# Side-chain swaps in an antibody against the SHB SH2 domain

The surface covered by this antibody Fv ran from a charged helix, across strands bearing exposed methionines, to the surrounding, largely polar loops. It belongs to the SH2 domain of mouse SH2 domain-containing adapter protein B (SHB).

Target sequence: WYHGAISRSDAENLLRLCKECSYLVRNSQTSKHDYSLSLKSNQGFMHMKLAKTKEKYVLGQNSPPFDSVPEVIHYYTTRKLPIKGAEHLSLLYPV

Starting Fv: VH: EVQLVQSGAEVKKPGSSVKVSCKASGGSSSLGGVSWVRQAPGQGLEWMGVIIPIFDILNYAQKFQGRVTITADESTSTAYMELSSLRSEDTAVYYCARGRKIDEENLELAYWGQGTLVTVSS VL: NFMLTQPHSVSESPGKTVTISCTRSSGGDGKIDVQWYQQRPGSAPTTVIYDNSKRPSGVPDRFSGSIDSSSNSASLTISGLKTEDEADYYCQSDDSSNYYVVFGGGTKLTVL

Folding the sequences together gives this model.
């Protein structure tokens, strides 16, 4: 599911024919230390910040902090993403 | 395709407030992220703030902090911008604009409303 | 906290090529990431380039965008200039760390 330095547009191309809750992680285009989570939803593509803050990783605005990106991903494979109003989405299908 | 329709032009007195609406239709009915941008006569584009309800994001440009309030009603697909303590320098066309995708990191403005002229005069 | 600098105006003859620059000041993080908007008098802006180099449907392929990470800049290039291209052009980027949009000052393109 980790794709390194691919662009936002490249991530969307990889996800275009995938089913809802398909996802990948990539390097952030706008921050050298952060990652981006790209996912397919019924509303189209979604891109979330996966930020490193004080040696912890946080997904979006409202996730718990974690020690690593793989721990963030694992946590949200069985839980709803921390997204207001999109409560059915989780990280089901790694690309 | 997404279309953004704004409320009509307004004439206001100094010291009053104005509230401009922006209704999204077509394509996805979700508002996604909505920015407010103004343009004074003969001037460039000036960003005022953004709301992205799905990510619980609300942020204002420092210049407007304390005078601007941006809200959204997802049930009606309508965003609002209210600017208080109006001065003559606030005379401008006010635009709402929205990205083509739901994105926390890229605040691209793919779709623009038609603009709302607000005139502040004595 | 960064600024985007554009030339105030550019001009060129029909059929020729023009390039409009957009330079990001210090204070930005990561690679520059730019959109370009065209605005005709009395109209709302419309997108001509997004994600550095992508064209929306309906934008002619004579419009192109590029970035130069070494100079922290982006360019909008319009080839085969037509009189209908006469407009104001704005570059835009954002600071994702602070959810803040930055516009360049705009460039007036005159087609002689």
């Amino acid at each position: 599911w980790y794709h390194g330095a691919i662009s936002r547009s490249d991530a969307e191309n990889l996800l275009r024919l995938c089913k809802e809750c398909s996802y990948l992680v990539r390097n952030s285009q706008t921050s050298k230390h952060d990652y981006s989570l790209s996912l397919k939803s019924n509303q189209g593509f979604m891109h979330m910040k996966l930020a490193k803050t004080k040696e912890k990783y946080v997904l979006g605005q409202n996730s718990p902090p974690f020690d690593s990106v793989p721990e963030v991903i694992h946590y949200y494979t069985t839980r709803k993403l921390p997204i207001k109003g999109a409560e059915h989405l989780s990280l089901l299908y790694p690309v | 395709e997404v279309q953004l329709v704004q409320s009509g032009a307004e004439v206001k007195k100094p010291g009053s407030s104005v509230k401009v609406s922006c209704k999204a239709s077509g394509g996805s009915s979700s508002l996604g992220g909505v920015s407010w941008v103004r343009q004074a006569p003969g001037q460039g584009l000036e960003w005022m703030g953004v709301i992205i309800p799905i990510f619980d994001i609300l942020n204002y440009a420092q210049k407007f902090q304390g005078r601007v309030t941006i809200t959204a009603d997802e049930s009606t697909s309508t965003a609002y911008m209210e600017l208080s303590s109006l001065r003559s320098e606030d005379t401008a066309v006010y635009y709402c604009a929205r990205g083509r995708k739901i994105d926390e990191e890229n605040l691209e403005l793919a779709y623009w409303g038609q603009g709302t002229l607000v005139t502040v005069s004595s | 906290n960064f600024m985007l600098t554009q030339p105030h105006s550019v001009s060129e003859s029909p059929g020729k090529t023009v390039t409009i620059s957009c330079t990001r000041s210090s204070g930005g993080d990561g690679k520059i990431d730019v959109q370009w908007y065209q605005q005709r008098p009395g109209s709302a802006p419309t997108t001509v380039i997004y994600d550095n180099s992508k064209r929306p449907s309906g934008v002619p392929d004579r419009f192109s965008g590029s970035i130069d990470s070494s100079s922290n800049s982006a360019s909008l290039t319009i080839s085969g200039l037509k009189t209908e291209d006469e407009a104001d052009y704005y570059c835009q980027s954002d600071d994702s760390s602070n959810y803040y949009v930055v516009f360049g000052g705009g460039t007036k393109l005159t087609v002689l």

All structures and outcomes described here are computed predictions, untested by experiment. Residues are numbered sequentially along each chain, not by an antibody scheme.

In the starting design, which served as the first lead, CDR-H3 lay along the target strand carrying H47 and formed salt bridges with target R8 and E12. CDR-H2 covered target M46, M48 and I83, while the light chain met the helix and the target loop from Q29 to S31.

## Light-chain Y99Q

Light-chain Y99, in CDR-L3, hydrogen-bonded to target K49 and Q61 and rested against the latter. If tested, Y99Q should come out level with the current lead. The glutamine only grazed Q61, suggesting that the tyrosine's contacts added little. The swap was not kept.

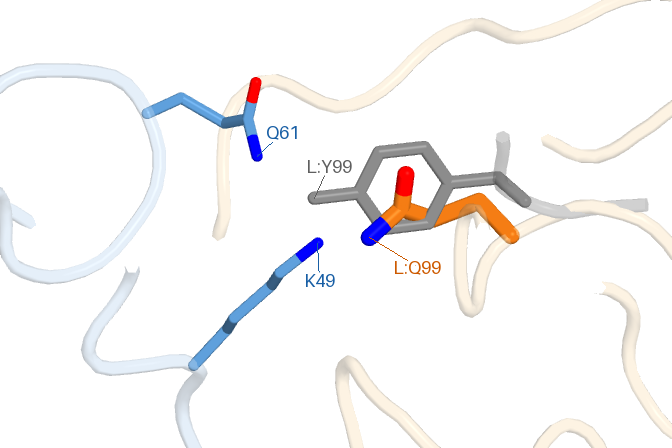
Light-chain Y99Q beside target K49 and Q61, with the old side chain gray, the new one orange and target residues blue. These views use one predicted model apiece and draw its polar contacts as dashes; the description keeps to bonds found in a majority of the models.

## Heavy-chain E105Q

In CDR-H3, heavy-chain E105 hydrogen-bonded to target S28 and S36 and lay against K49. Predicted binding by the E105Q variant resembled that of the current lead. The amide preserved these contacts, so the site appeared not to require a charge. Heavy-chain F55 lost contact with target M46, and the lead was unchanged.

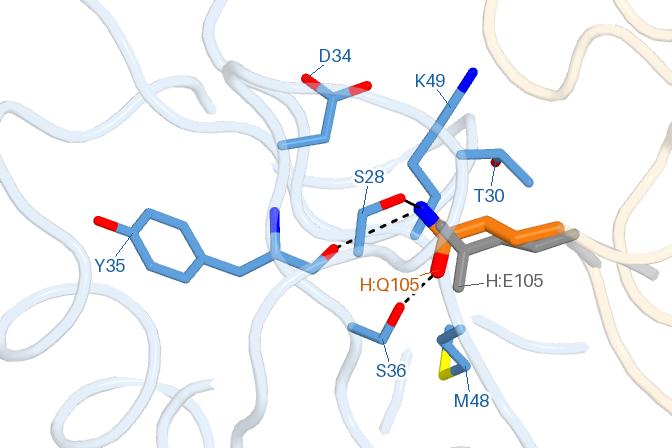
Heavy-chain E105Q among target residues including S28, S36 and K49.

## Light-chain Y99D

This design put aspartate in place of light-chain Y99, the partner of target K49 and Q61. Against the target, the Y99D variant was predicted to perform on par with the current lead. Despite its complementary charge, the short aspartate scarcely reached K49, and heavy-chain F55 again left target M46. The tyrosine stayed, although it seemed dispensable.

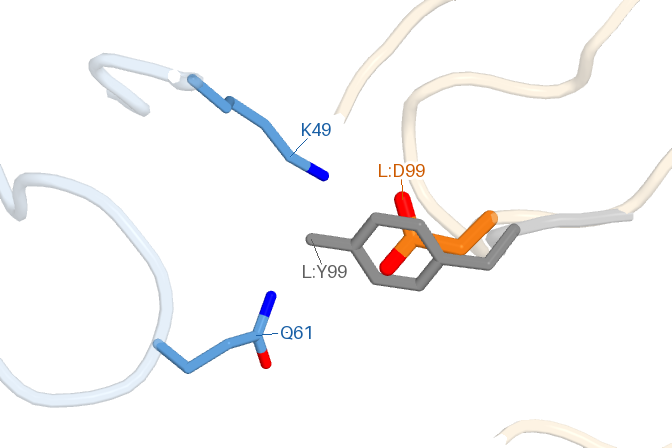
Light-chain Y99D with target K49 and Q61.

## Heavy-chain F55L

Heavy-chain F55, in CDR-H2, sat against target M46 and M48. The F55L variant was predicted to keep its affinity. Leucine retained only the M48 contact but probably supplied enough nonpolar surface. Among other shifts, heavy-chain E105 gained a salt bridge to target R26, while light-chain D51 lost a hydrogen bond to target S9. The lead retained phenylalanine.

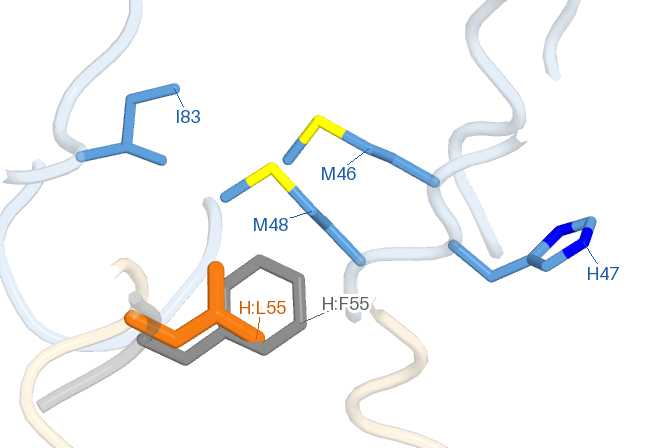
Heavy-chain F55L with target M46, H47, M48 and I83.

## Heavy-chain F55S

Serine next replaced the same ring over target M46 and M48. Against the target, F55S made for a far worse binder in the model, and it was dropped. No reliable bound arrangement emerged. Since leucine was tolerated, a likely explanation is that a small polar residue could not cover the greasy methionine patch.

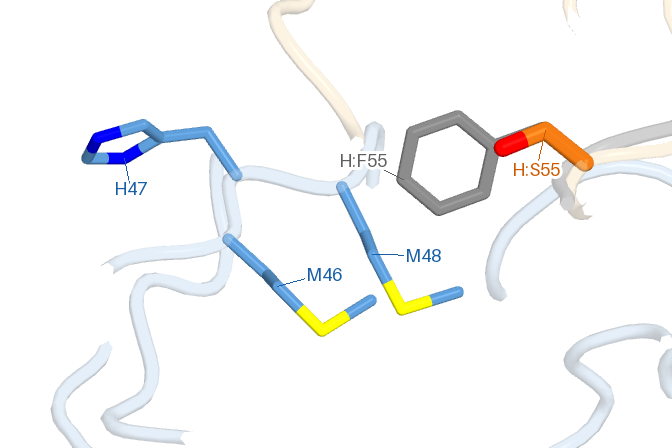
Heavy-chain F55S laid onto the earlier design's pose, near target M46, H47 and M48.

## Light-chain S96K

Light-chain S96, in CDR-L3, hydrogen-bonded to target T30 and, through its backbone, to K49. If tested, S96K should come out behind the current lead. Lysine kept the backbone bond and leaned on target T30 and S31, but the hydrogen bond to T30 disappeared, as did the contact of heavy-chain F55 with target M46. A compact hydroxyl probably suited this polar loop better, and serine remained.

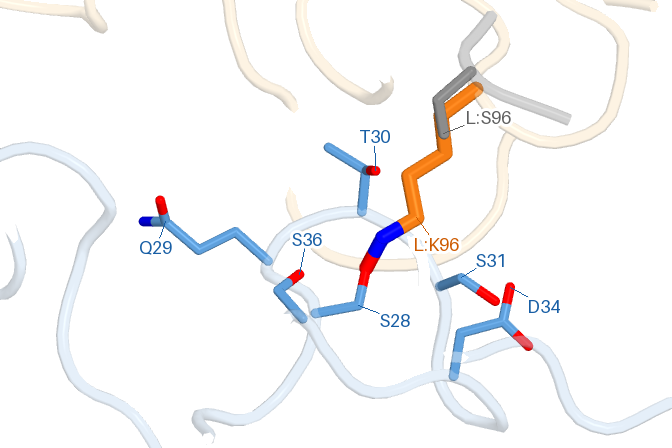
Light-chain S96K beside target residues including Q29, T30 and S31.

## Heavy-chain G32Y

Heavy-chain G32, in CDR-H1, had no consistent contact with the target. Predicted binding by the G32Y variant far surpassed that of the current lead, and it became the new lead.

The tyrosine made no lasting contact either. Neighboring heavy-chain L31 now touched target Q43, while heavy-chain F55 lost target M46, changes that hardly explain so large a gain. Glycine permits many backbone conformations, so replacing it may have steadied the loop.

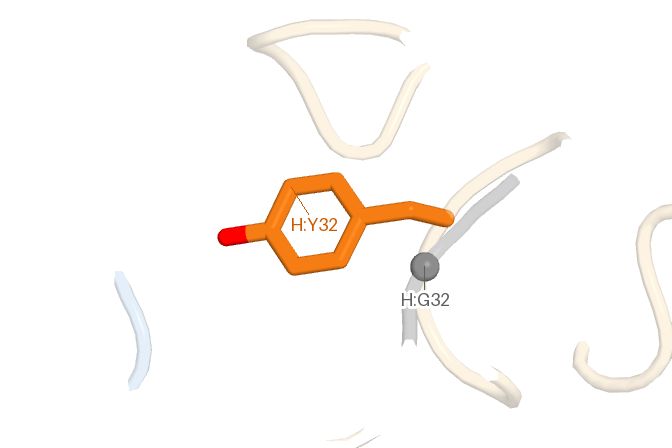
Heavy-chain G32Y, with no target residue close enough to be drawn.

## Light-chain D33I

In the G32Y lead, light-chain D33 of CDR-L1 formed a salt bridge with target R8 and touched T30. Against the target, the D33I variant was predicted to perform far worse than the current lead. Isoleucine still touched T30 but could not pair with the arginine, and heavy-chain L31 lost target Q43. The missing charge pair plausibly contributed in this background, and the design was set aside.

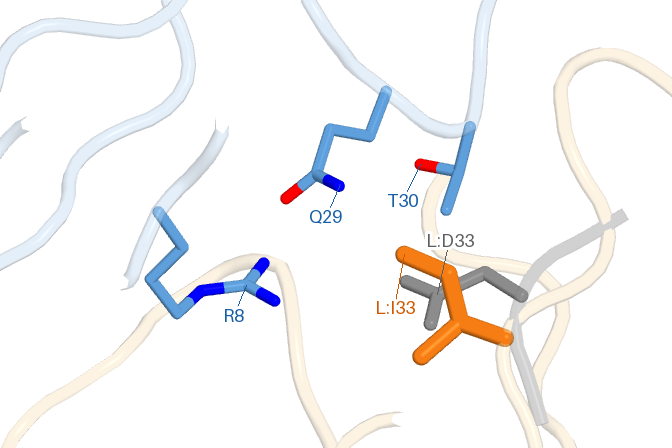
Light-chain D33I with target R8, Q29 and T30.

## Heavy-chain E105F

Here phenylalanine replaced heavy-chain E105, which bonded to target S28 and S36 and lay against K49. The E105F variant was predicted to lose affinity and was not kept. The ring touched target S28, D34, Y35, S36 and K49, but both hydrogen bonds were gone. Given that glutamine was tolerated, hydrogen bonding seemed to matter more here than charge or breadth of contact.

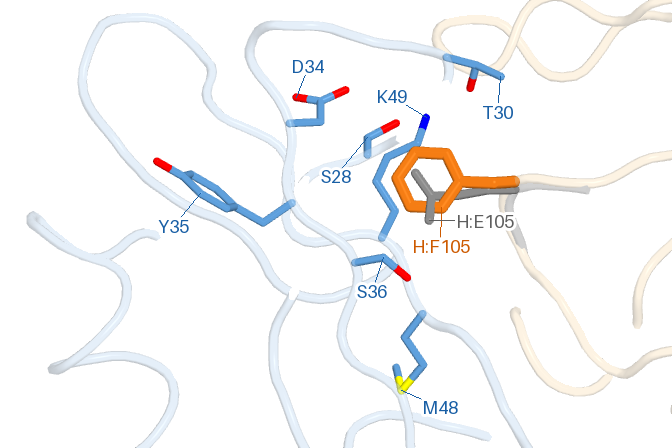
Heavy-chain E105F among target residues including S28, D34, Y35, S36 and K49.

## Heavy-chain S29I/light-chain D33I

This design placed isoleucines at heavy-chain S29, a CDR-H1 residue without a regular target partner, and light-chain D33, which contacted target R8 and T30. Against the target, S29I/D33I made for a better predicted binder, and both swaps were carried forward.

Heavy-chain I29 found no stable contact, and light-chain I33 lay against target Q29 and T30. Target R8 lost its salt bridges to both light-chain D33 and D51, while heavy-chain I102 gained contact with target Q43. Because D33I alone had fared badly in the same lead, S29I apparently made the difference. The contacts do not explain how, although altered loop shape is one possibility.

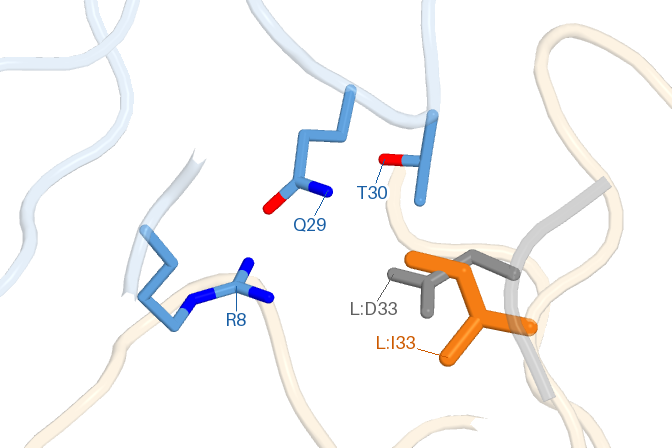
Light-chain D33I in the paired design, with target R8, Q29 and T30.

## Light-chain D94F

Light-chain D94, in CDR-L3, did not engage the target consistently. If tested, D94F should come out ahead of the current lead, which it therefore replaced. Phenylalanine had no steady partner either, but light-chain D29 gained hydrogen bonds to target S31 and the backbone of K32. Some other contacts lapsed, including that of light-chain I33 with target T30. The benefit may have been indirect, through repositioning of CDR-L1.

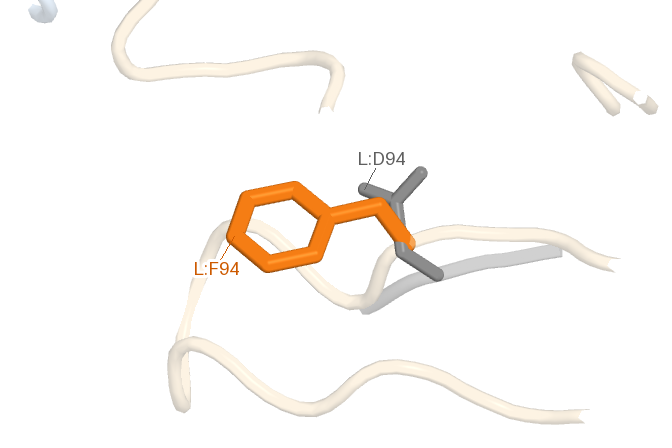
Light-chain D94F, with no target residue near enough to be shown.

## Heavy-chain Y32Q

By this stage heavy-chain Y32 brushed target Q43. Modelled binding by the Y32Q variant resembled that of the current lead. Glutamine made no persistent contact, so the earlier gain here may have owed more to removing glycine than to adding a ring. Tyrosine was retained.

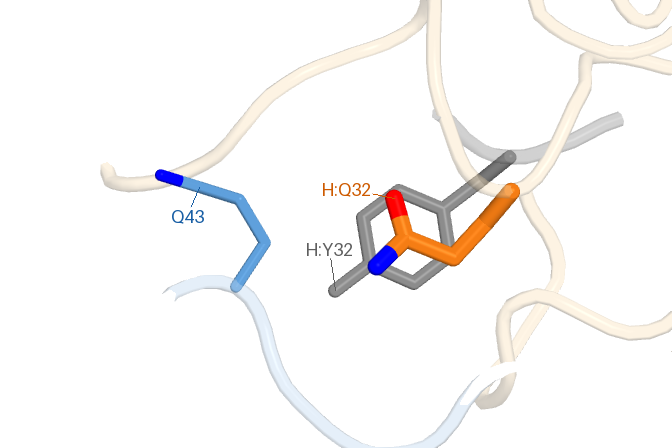
Heavy-chain Y32Q near target Q43.

## Heavy-chain K101P

Heavy-chain K101, in CDR-H3, formed a salt bridge with E12 on the target helix. Against the target, the K101P variant was expected to perform far worse than the current lead, and lysine stayed.

Proline touched target R8, F45 and H47, and heavy-chain E108 gained a salt bridge to R8. However, the E12 bridge vanished, and heavy-chain F55 and I57 lost target M46 and Q61, respectively. The lost charge, proline's constrained backbone or both probably outweighed the new contacts.

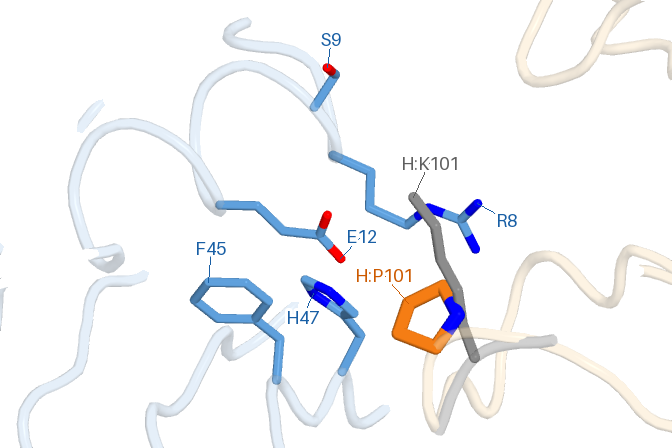
Heavy-chain K101P with target R8, S9, E12, F45 and H47.

## Light-chain S97Y

Light-chain S97, in CDR-L3, made only glancing contact with target K49. The S97Y variant was predicted to keep its affinity. Tyrosine likewise just skimmed K49, suggesting a peripheral position with room for bulk but little reward for it. The lead did not change.

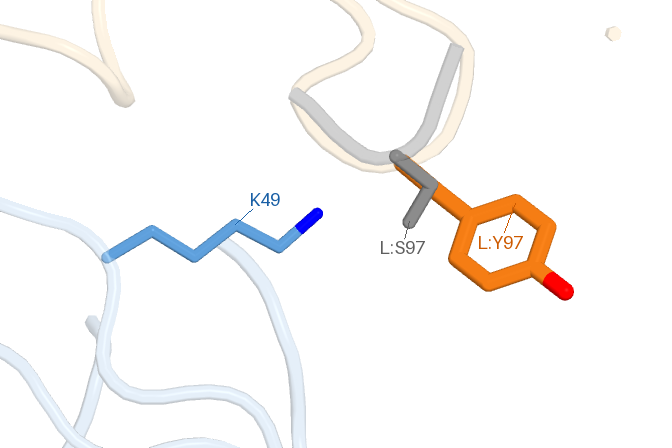
Light-chain S97Y near target K49.

## Heavy-chain E104P/light-chain G30F

Heavy-chain E104, in CDR-H3, paired its backbone with that of target H47, lay against M48 and K49, and hydrogen-bonded to Q61 and the K49 backbone. Light-chain G30, in CDR-L1, lightly brushed target Q29 through K32. Against the target, E104P/G30F made for a far worse binder in the model, and neither swap was kept.

The variant could not be placed reliably on the target. Proline lacks both an amide hydrogen and a carboxylate, so it may have broken the bonds to the strand, while phenylalanine may have crowded the loop. Neither swap was examined alone.

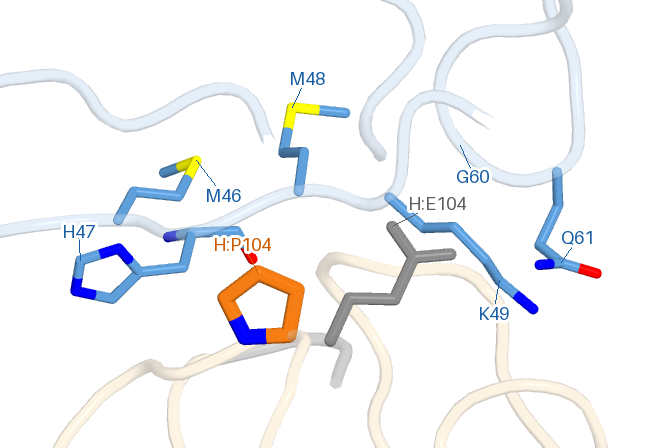
Heavy-chain E104P laid onto the earlier design's pose, near target residues including H47, M48, K49 and Q61.

## Light-chain K54F/Y99N

Light-chain K54, in CDR-L2, hydrogen-bonded to target S9, while light-chain Y99 bonded to and rested against target Q61. If tested, K54F/Y99N should come out level with the current lead. Phenylalanine lay against S9, and asparagine had no regular partner. Both hydrogen bonds seemed expendable, although opposing effects could have cancelled. The pair was not adopted.

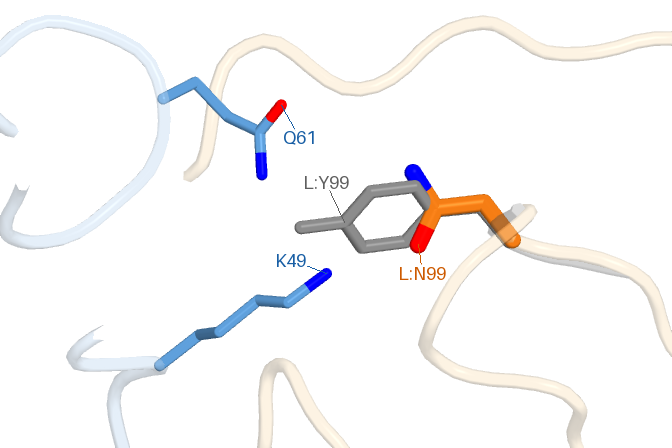
Light-chain Y99N with target K49 and Q61.

## Heavy-chain S29I/G32Y with light-chain D33I/D94F

The best design overall carried these four swaps. It had a confidently modelled interface and was predicted to bind far better than the starting Fv.

Final Fv: VH: EVQLVQSGAEVKKPGSSVKVSCKASGGSISLYGVSWVRQAPGQGLEWMGVIIPIFDILNYAQKFQGRVTITADESTSTAYMELSSLRSEDTAVYYCARGRKIDEENLELAYWGQGTLVTVSS VL: NFMLTQPHSVSESPGKTVTISCTRSSGGDGKIIVQWYQQRPGSAPTTVIYDNSKRPSGVPDRFSGSIDSSSNSASLTISGLKTEDEADYYCQSFDSSNYYVVFGGGTKLTVL

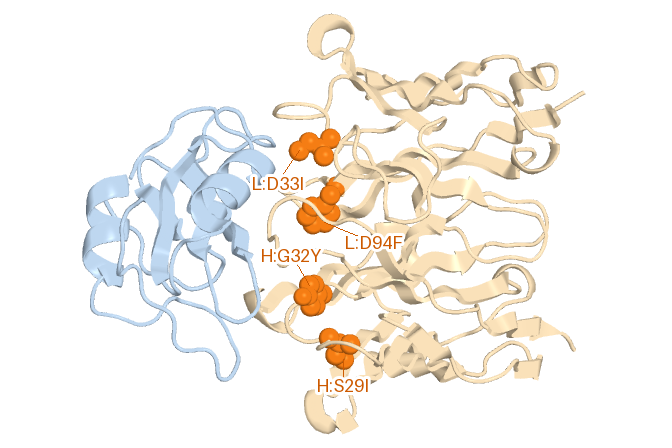
The whole final complex, with the target pale blue, the binder pale orange and side chains that differ from the start as orange spheres.

The predictions favored an interface carried by heavy-chain residues 101 to 105. Within that stretch, K101 and D103 paired with target E12 and R8, and I102 and E104 bonded to the backbone of target H47. Heavy-chain position 105 called for a hydrogen-bonding side chain, glutamate or glutamine, facing target S28 and S36. Alongside this core, the target's methionine patch called for a sizable hydrophobe, phenylalanine or leucine, at heavy-chain 55, and target T30 was better served by serine than lysine at light-chain 96.

Behind the contact surface, the models favored phenylalanine at light-chain 94 and tyrosine over glycine at heavy-chain 32, where glutamine later served about as well. Isoleucine at heavy-chain 29 helped in the company of light-chain I33, while light-chain 97 and 99 were permissive. The predictions argued against proline in the CDR-H3 contact stretch, a small polar residue at heavy-chain 55, a nonpolar ring at heavy-chain 105, and light-chain D33I without heavy-chain S29I.